# Mutations at the interface of a minibinder with an SH3 domain-binding glutamic acid-rich-like protein

The target was an SH3 domain-binding glutamic acid-rich-like protein from ladybird beetles (Coccinellidae), or possibly one domain of it. The binder was a 91-residue minibinder. All structures and binding outcomes here were computed, with no measurements behind them.

Target sequence: MVVKVYVSEVSGSNEIRERQSIVLLALKSKKIDYEVIDITVDDKAKQFMQNNAIKFGGTSFNSHPVYPLPPQIFNEEEYCGDFGAFEVANENNLLPDFLKL

Starting binder: SIQRLAKRYARLLSRRADKAQAKAAAAPGDPDVAFTDETLQNIMEDAADEIIEAGDKEVGLSDDDVAELRRKFKNIQDTYRIPLNAYSDNQ

In silico complex, binder last:
Amino acid sequence: MVVKVYVSEVSGSNEIRERQSIVLLALKSKKIDYEVIDITVDDKAKQFMQNNAIKFGGTSFNSHPVYPLPPQIFNEEEYCGDFGAFEVANENNLLPDFLKL
Amino acid sequence: SIQRLAKRYARLLSRRADKAQAKAAAAPGDPDVAFTDETLQNIMEDAADEIIEAGDKEVGLSDDDVAELRRKFKNIQDTYRIPLNAYSDNQ
């Protein structure tokens, strides 16, 4: 079972870049195996993320985005959550449960 | 290849659009550097033309190659815009 983090190298908002870095650093520091899937030039990955992510998230200026915001976290093809859910799970030491490990 | 050129486009778009956003943030209210949808669209189109021209010189691009590249560029443009939303013009 492999944790998959959907990210975007391109983003109009620096908040998204920061969130992606926070997730990946947290997974690395806790020695959790993960795969990064960059949707920037991978149309199938982008469509998978957009079709299967349930929590869209939001930014300072867009509290109701029309598409899911990266990062989005999956265990294989099972949805785990977005950045907000990841951060709550990490703060409560519940990442293995959140990641369905 | 098509994938390599799409990656070059993504990096070029990000660099130019991020720079334009930073300039607008540094001079709020200055219409000469305002980051409008028109400014972003111009950056996206100029970068697309440049990458297609460079790719054609490097490897030769058929009409089908160009059409596929423009589809991938549109996807990249849409991805860049996701966190901006039409409402977020005030950044």
């Amino acid at each position: 079972m492999v944790v998959k983090v959907y990210v975007s190298e391109v983003s109009g908002s620096n908040e998204i870049r920061e969130r992606q870095s926070i997730v990946l650093l947290a997974l690395k520091s806790k020695k959790i195996d993960y795969e990064v899937i960059d949707i920037t030039v991978d149309d199938k990955a982008k469509q998978f993320m957009q079709n299967n992510a349930i929590k869209f998230g939001g930014t300072s200026f867009n509290s109701h985005p029309v598409y899911p915001l990266p990062p989005q976290i999956f265990n294989e093809e099972e949805y785990c959550g977005d950045f907000g859910a990841f951060e709550v799970a990490n703060e409560n030491n519940l990442l293995p449960d959140f990641l369905k490990l | 290849s098509i994938q390599r050129l799409a990656k070059r486009y993504a990096r070029l778009l990000s660099r130019r659009a991020d720079k334009a956003q930073a300039k607008a943030a540094a001079a709020p209210g200055d219409p000469d550097v305002a980051f409008t949808d028109e400014t972003l669209q111009n950056i996206m189109e100029d970068a697309a033309d440049e990458i297609i021209e460079a790719g054609d010189k490097e490897v030769g691009l058929s009409d089908d190659d160009v059409a596929e590249l423009r589809r991938k560029f549109k996807n990249i443009q849409d991805t860049y815009r996701i966190p901006l939303n039409a409402y977020s013009d005030n950044q």

The site on the target was mostly loop. S8 to S13 led into a helix bearing I16 and R17, I39 to V41 preceded a helix bearing D43 and K46, and another loop contributed residues between N62 and P70.

The starting binder, our first reference, approached with two helices. From helix 1, Q3, A6 and K7 gathered around target V41, D18 formed a salt bridge with target R17, and Q21 hydrogen-bonded to the backbone of target G12. Helix 3 ran across the site, from K72 beside target D43 to L84 beside target G12.

## L84A

What L84A did, basically, was sharply reduce predicted binding. Binder L84, at the end of helix 3, had rested against target G12, and with alanine there the binder could not be placed reliably. Glycine leaves its backbone exposed, and leucine probably covered a surface that a methyl group could not reach.

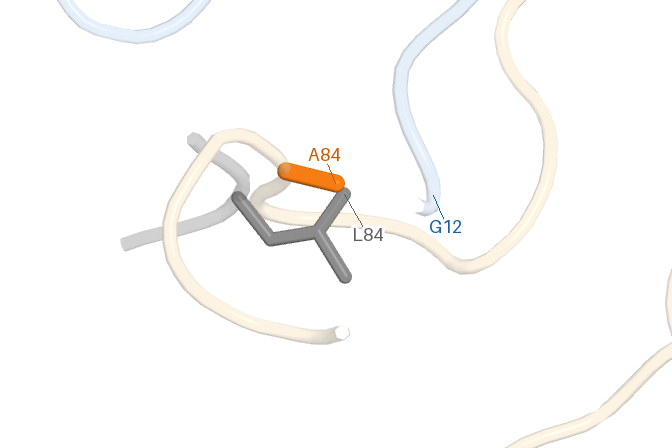
L84A beside target G12, with the old side chain in gray, the new one in orange and the target in blue. Only one of the repeated predictions is pictured each time, with dashes for its possible hydrogen bonds; some don't hold up in repeat predictions, and the text doesn't count them.

## S14D

When S14D was introduced, the modelled complex was weaker. In binder helix 1, serine had only grazed target V10, whereas aspartate lay against it and formed a salt bridge with target R17. Elsewhere, binder I82 gained target L69, but T79 lost target V10 and P83 lost target G12. The new charge pair apparently did not make up for the disturbed packing of helix 3.

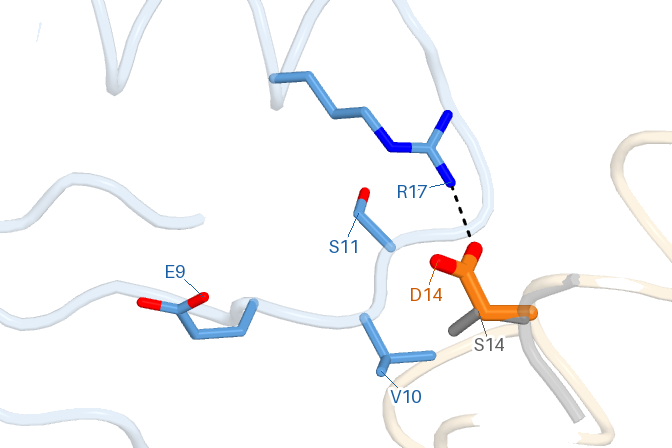
S14D with target E9, V10, S11 and R17.

## P83L

In terms of predicted binding, P83L was a step backward from the reference. Binder P83, in helix 3, had nestled against target G12, S13 and I16. Leucine met target S11, I16 and P70, and the binder shifted. Its tail picked up contacts, but binder Q21 and Y80 lost their hydrogen bonds to the target G12 backbone, which may have cost more than the tail gained.

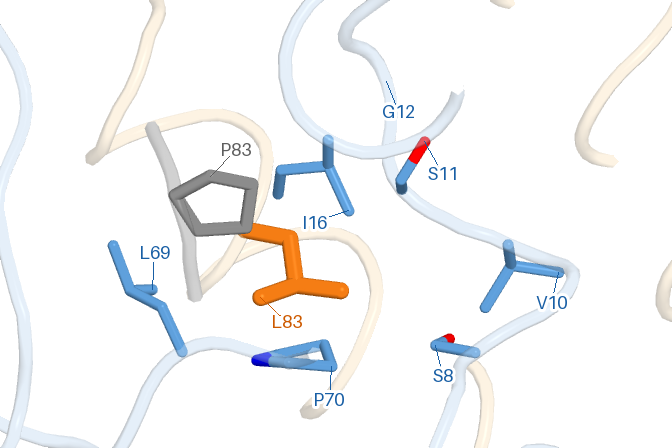
P83L with target S11, G12, I16 and P70 among the surrounding residues.

## Y80E

Carrying Y80E, the binder was predicted to interact far more weakly than the reference. In helix 3, Y80 had lain against target S11 and G12 while its backbone hydrogen-bonded to that of G12. Glutamate gave no dependable binding mode, plausibly because a charged group made a poor cover for this loop.

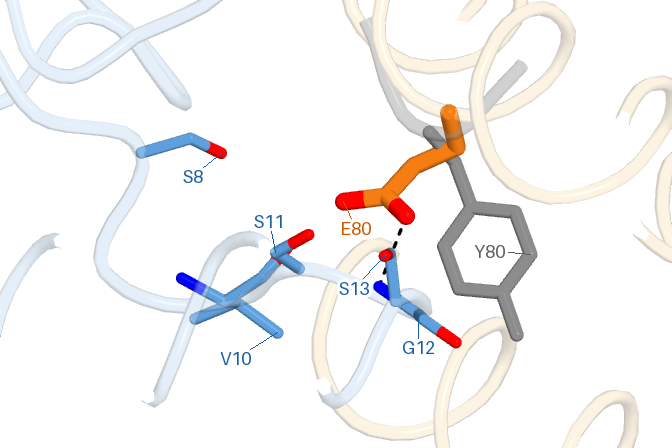
Y80E with target S8 and V10 to S13.

## I76Q

The effect of I76Q was to lower computed binding. This helix 3 isoleucine had spanned target V10, T40 and V41, but glutamine kept only T40. Binder Q3 and A6 also let go of target V41, although N75 gained a hydrogen bond to the target T40 backbone. A polar amide seemed ill suited to the space between the valines.

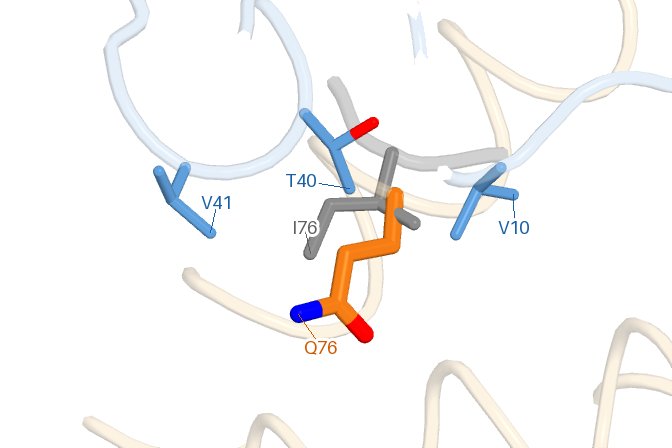
I76Q with target V10, T40 and V41.

## P83V

With P83V in place, the predicted complex was much weaker. Proline's fit against target G12, S13 and I16 gave way to an uncertain arrangement. Valine is similar in size, so proline's ring shape or backbone constraint may have been what mattered.

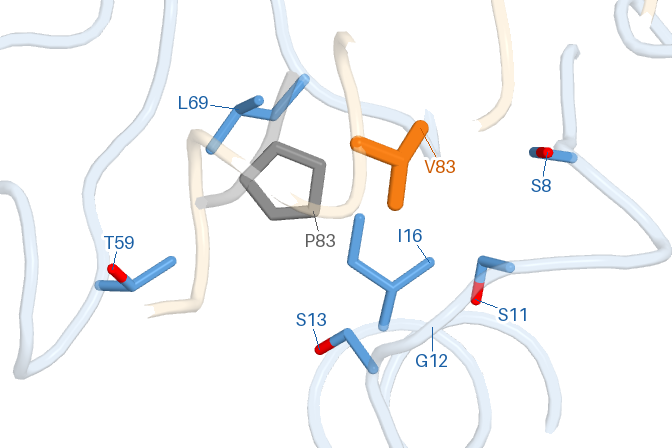
P83V with nearby target residues including S11, G12, S13 and I16.

## Y80S

For predicted binding, Y80S was a large step back from the reference. The binder no longer settled convincingly on the target. Serine retained a hydroxyl but presumably lacked the reach and surface with which tyrosine had covered target S11 and G12.

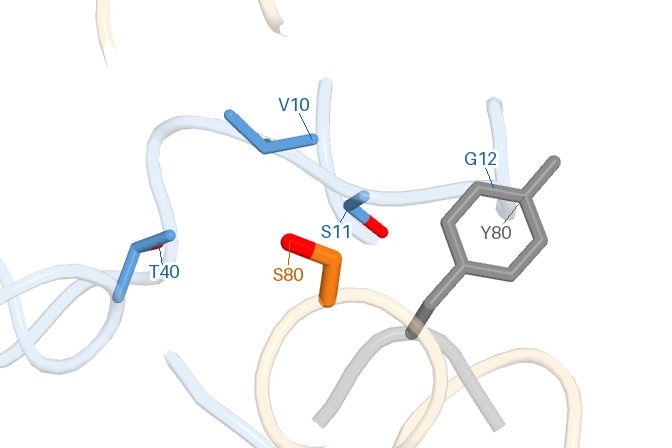
Y80S with target V10, S11, G12 and T40.

## Y80Q

The variant carrying Y80Q had a far weaker modelled interaction than the reference. No trustworthy contacts replaced those of tyrosine with target S11 and G12. Since glutamine is neutral, charge alone was unlikely to explain the earlier glutamate result, and the missing ring became the stronger suspect.

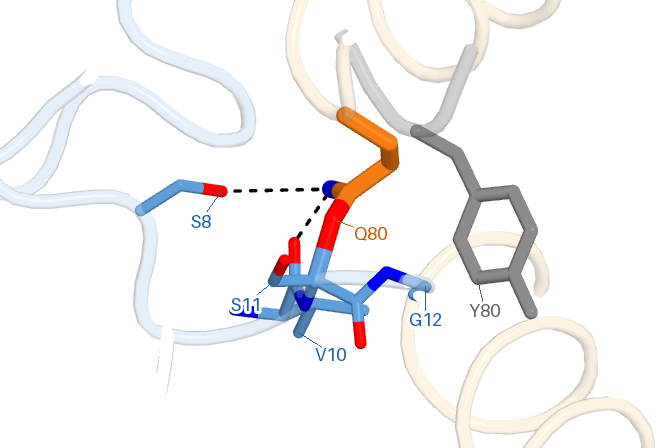
Y80Q with target S8, V10, S11 and G12.

## Y80L

What Y80L did was reduce predicted binding, though less severely than the polar replacements. The binder's placement was again uncertain, so the contacts could not explain the difference. Leucine's hydrophobic bulk may have partly substituted for the flat ring over target S11 and G12.

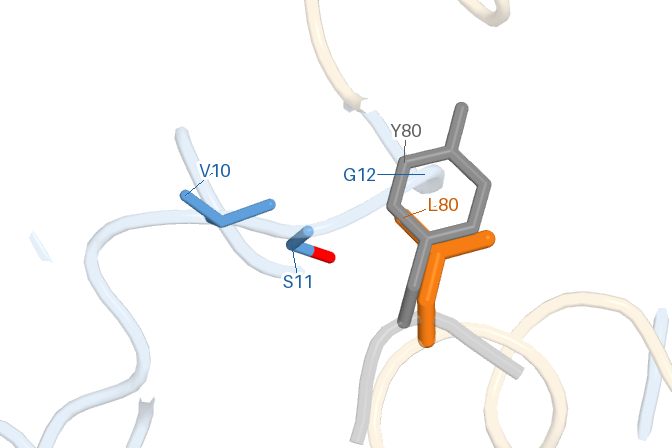
Y80L with target V10, S11 and G12.

## P83Y

When P83Y was introduced, the computed complex was weaker. Tyrosine kept target I16 and traded G12 and S13 for S11, I39, L69 and P70. The binder moved, losing the A6 contact with target V41 and the hydrogen bonds from Q21 to target G12 and from N75 to target D43. Broader local packing apparently came at the expense of the overall fit.

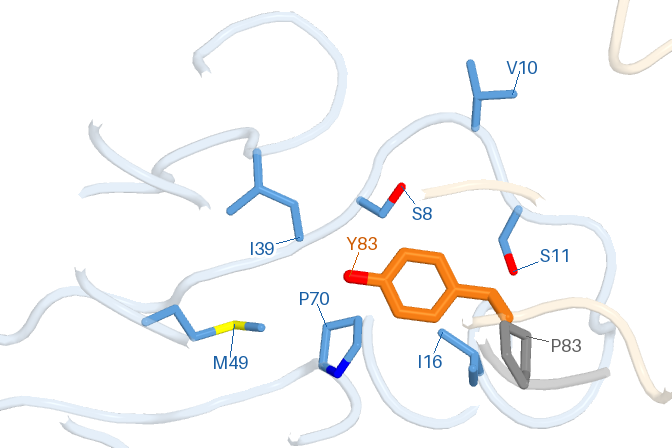
P83Y with target residues including S11, I16, I39 and P70.

## Y80R

In terms of expected binding, Y80R fell far below the reference. The binder had no well-defined position once the tyrosine over target S11 and G12 was gone. Arginine is long and has a planar tip, but its charge and flexibility probably made it a poor stand-in for an aromatic ring.

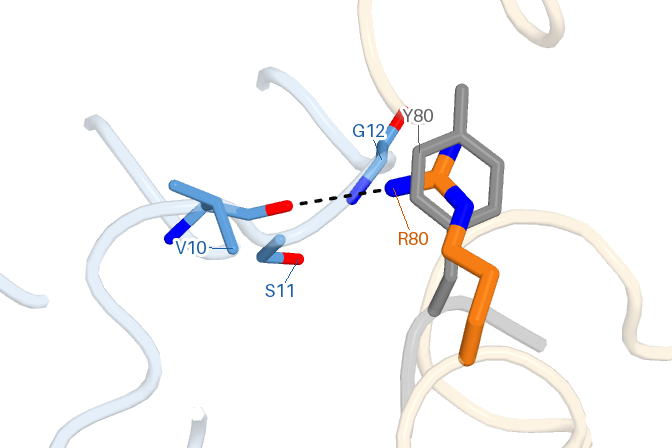
Y80R with target V10, S11 and G12.

## I76Y

Carrying I76Y, the binder was predicted to hold the target much more weakly than the reference. No reliable arrangement emerged. The space that isoleucine had filled among target V10, T40 and V41 was probably too small for tyrosine, which, taken with I76Q, suggested a need for a compact hydrophobe.

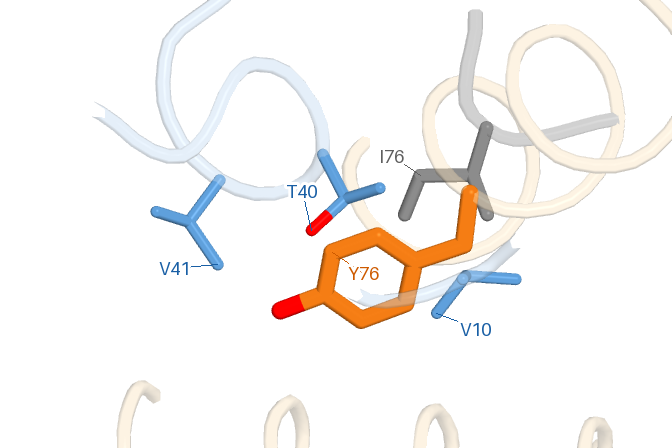
I76Y with target V10, T40 and V41.

## P83M

Basically, P83M reduced modelled binding. Like leucine, methionine left target G12 and S13 for S11 and P70, kept I16, and displaced the binder. Binder A86 gained target L69, but Q21 and Y80 lost their hydrogen bonds to target G12, and T79 lost target V10. Even a flexible side chain seemed unable to preserve the seating that proline allowed.

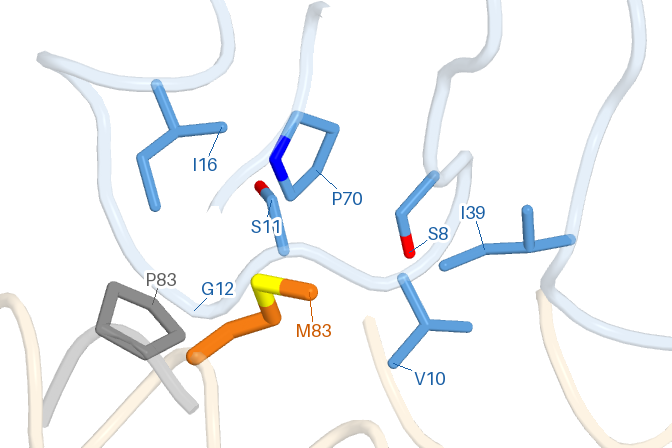
P83M with target residues including S11, G12, I16 and P70.

## P83W

Once P83W was introduced, the predicted complex was far weaker. The binder's orientation was too uncertain for new contacts to be read. The rigid indole was probably too large for the spot that proline had occupied against target G12, S13 and I16.

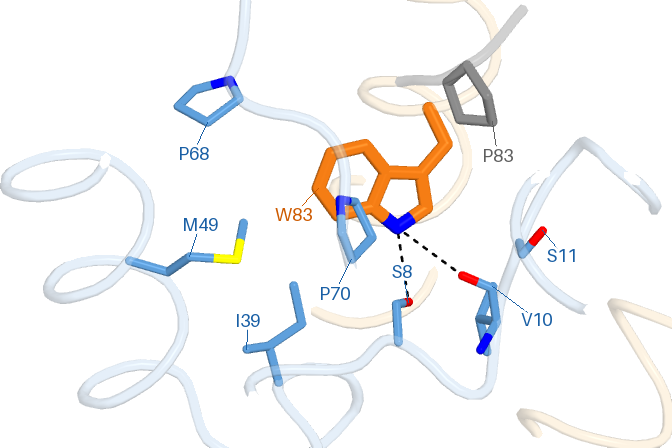
P83W with target residues including S11, I39, M49 and P70.

## K7D

In terms of predicted binding, K7D was neither a clear gain nor a clear loss, and it was not carried forward. The helix 1 lysine had touched target V41, while aspartate found no lasting partner, and binder Q3 and A6 also lost V41. Meanwhile, binder N75 gained hydrogen bonds to the backbone of target I39 and T40, and D78 formed a salt bridge with target K46. Gains on helix 3 may have offset losses on helix 1.

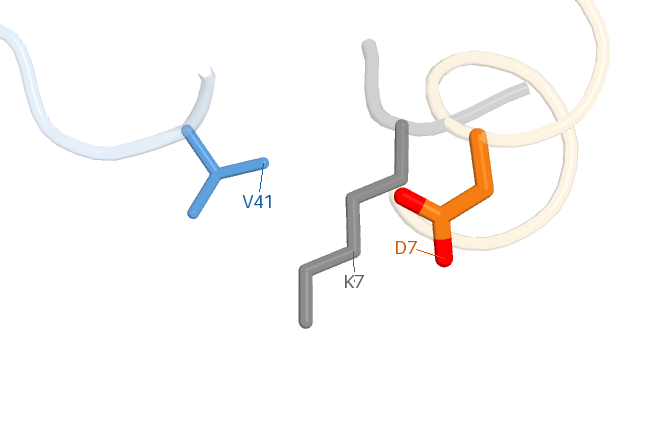
K7D with target V41.

## Y87F

Carrying Y87F, the binder formed a stronger predicted interaction, and this variant became the reference. The mutation removed a hydroxyl in the loop after helix 3, where neither tyrosine nor phenylalanine touched the target consistently. A salt bridge appeared elsewhere, between binder R11 and target E9, but the local contacts did not explain the gain.

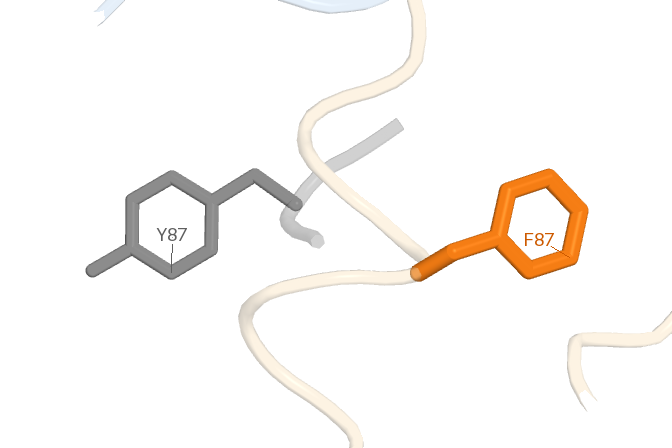
Y87F, with the old binder laid onto the new pose and no target residue close enough to be drawn.

## S14Q

What S14Q did, on top of Y87F, was boost predicted binding, making S14Q/Y87F the reference. Serine had only brushed target E9 and V10. Glutamine lay against target V10 and R17 and hydrogen-bonded to the S11 backbone. Its length and its ability to donate a hydrogen bond may explain why it fared better than aspartate, although aspartate was tried without Y87F.

The surroundings adjusted too. Relative to Y87F alone, binder T79 gained contact with target I39, and the backbones of binder P83 and N85 replaced that of I82 in bonding to target N62. Binder Q21 lost its hydrogen bond to target G12, and K72 its salt bridge with target D43.

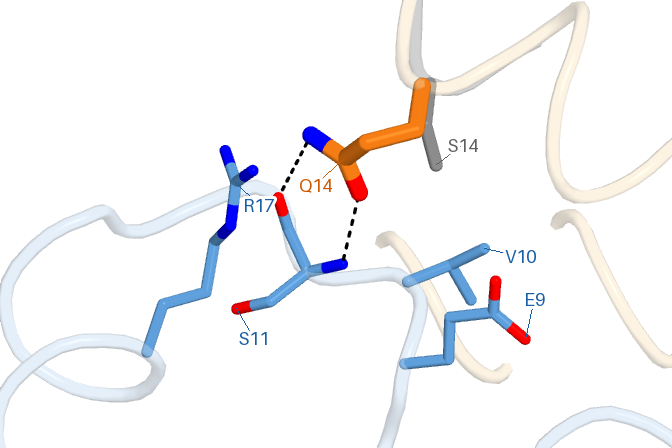
S14Q with target E9, V10, S11 and R17.

## P83E

When P83E was introduced into this reference, the modelled complex was much weaker. Glutamate hydrogen-bonded to target S8 and S11 and touched I16 and P70, giving up proline's contacts with G12, S13 and N62. The binder shifted, and K7 gained salt bridges with target E9 and D38, but T79 left target V10 and I39, and N75 lost its backbone hydrogen bond to target K46. The new polar contacts probably could not pay for lost packing and a charge in partly hydrophobic surroundings.

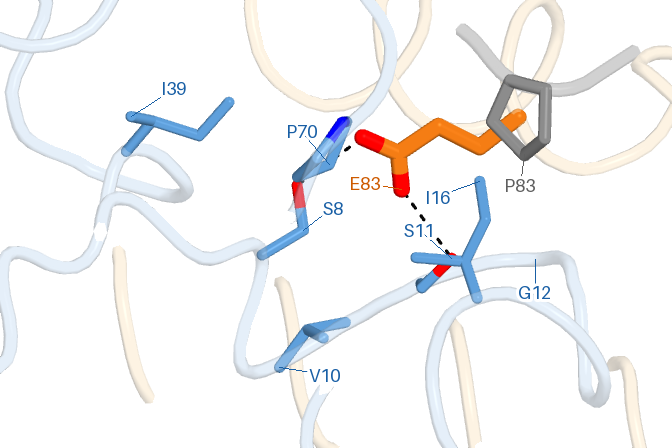
P83E with target residues including S8, S11, I16 and P70.

## S14Q/Y87F and what the target favored

The best design was S14Q/Y87F, predicted to bind far better than the starting binder, with a confidently modelled interface.

Final binder: SIQRLAKRYARLLQRRADKAQAKAAAAPGDPDVAFTDETLQNIMEDAADEIIEAGDKEVGLSDDDVAELRRKFKNIQDTYRIPLNAFSDNQ

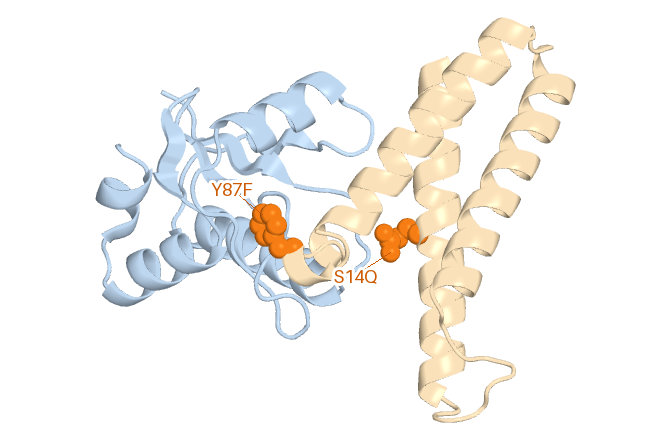
The whole final complex, with the target in pale blue, the binder in pale orange and the S14Q/Y87F side chains as orange spheres.

The predictions favored a binder whose helix 3 fitted closely over the target loop from V10 to S13. That meant a compact hydrophobe, I76, between target V10 and V41; an aromatic ring, Y80, over target V10 to G12, with its backbone bonded to G12; proline at 83; and leucine's reach at 84. Binder N75 and T79 added hydrogen bonds to target D43 and K46, though neither binder position was varied.

On helix 1, the predictions favored a neutral glutamine at 14 that reached the target backbone, flanked by salt bridges from R11 to target E9 and from D18 to target R17, while position 7 tolerated a charge reversal. In the tail, phenylalanine was preferred to tyrosine at 87. In the final complex it lay against target H64 and V66, and the backbones of binder N85 and F87 bonded to that loop, although F87 had shown no stable contact before S14Q was added.

The changes to avoid, by these predictions, were a polar or bulky residue at 76, loss of the ring at 80, replacement of proline at 83, truncation at 84 and aspartate at 14. Extra contacts at a mutated position repeatedly failed to help when helix 3 lost its seating on the target.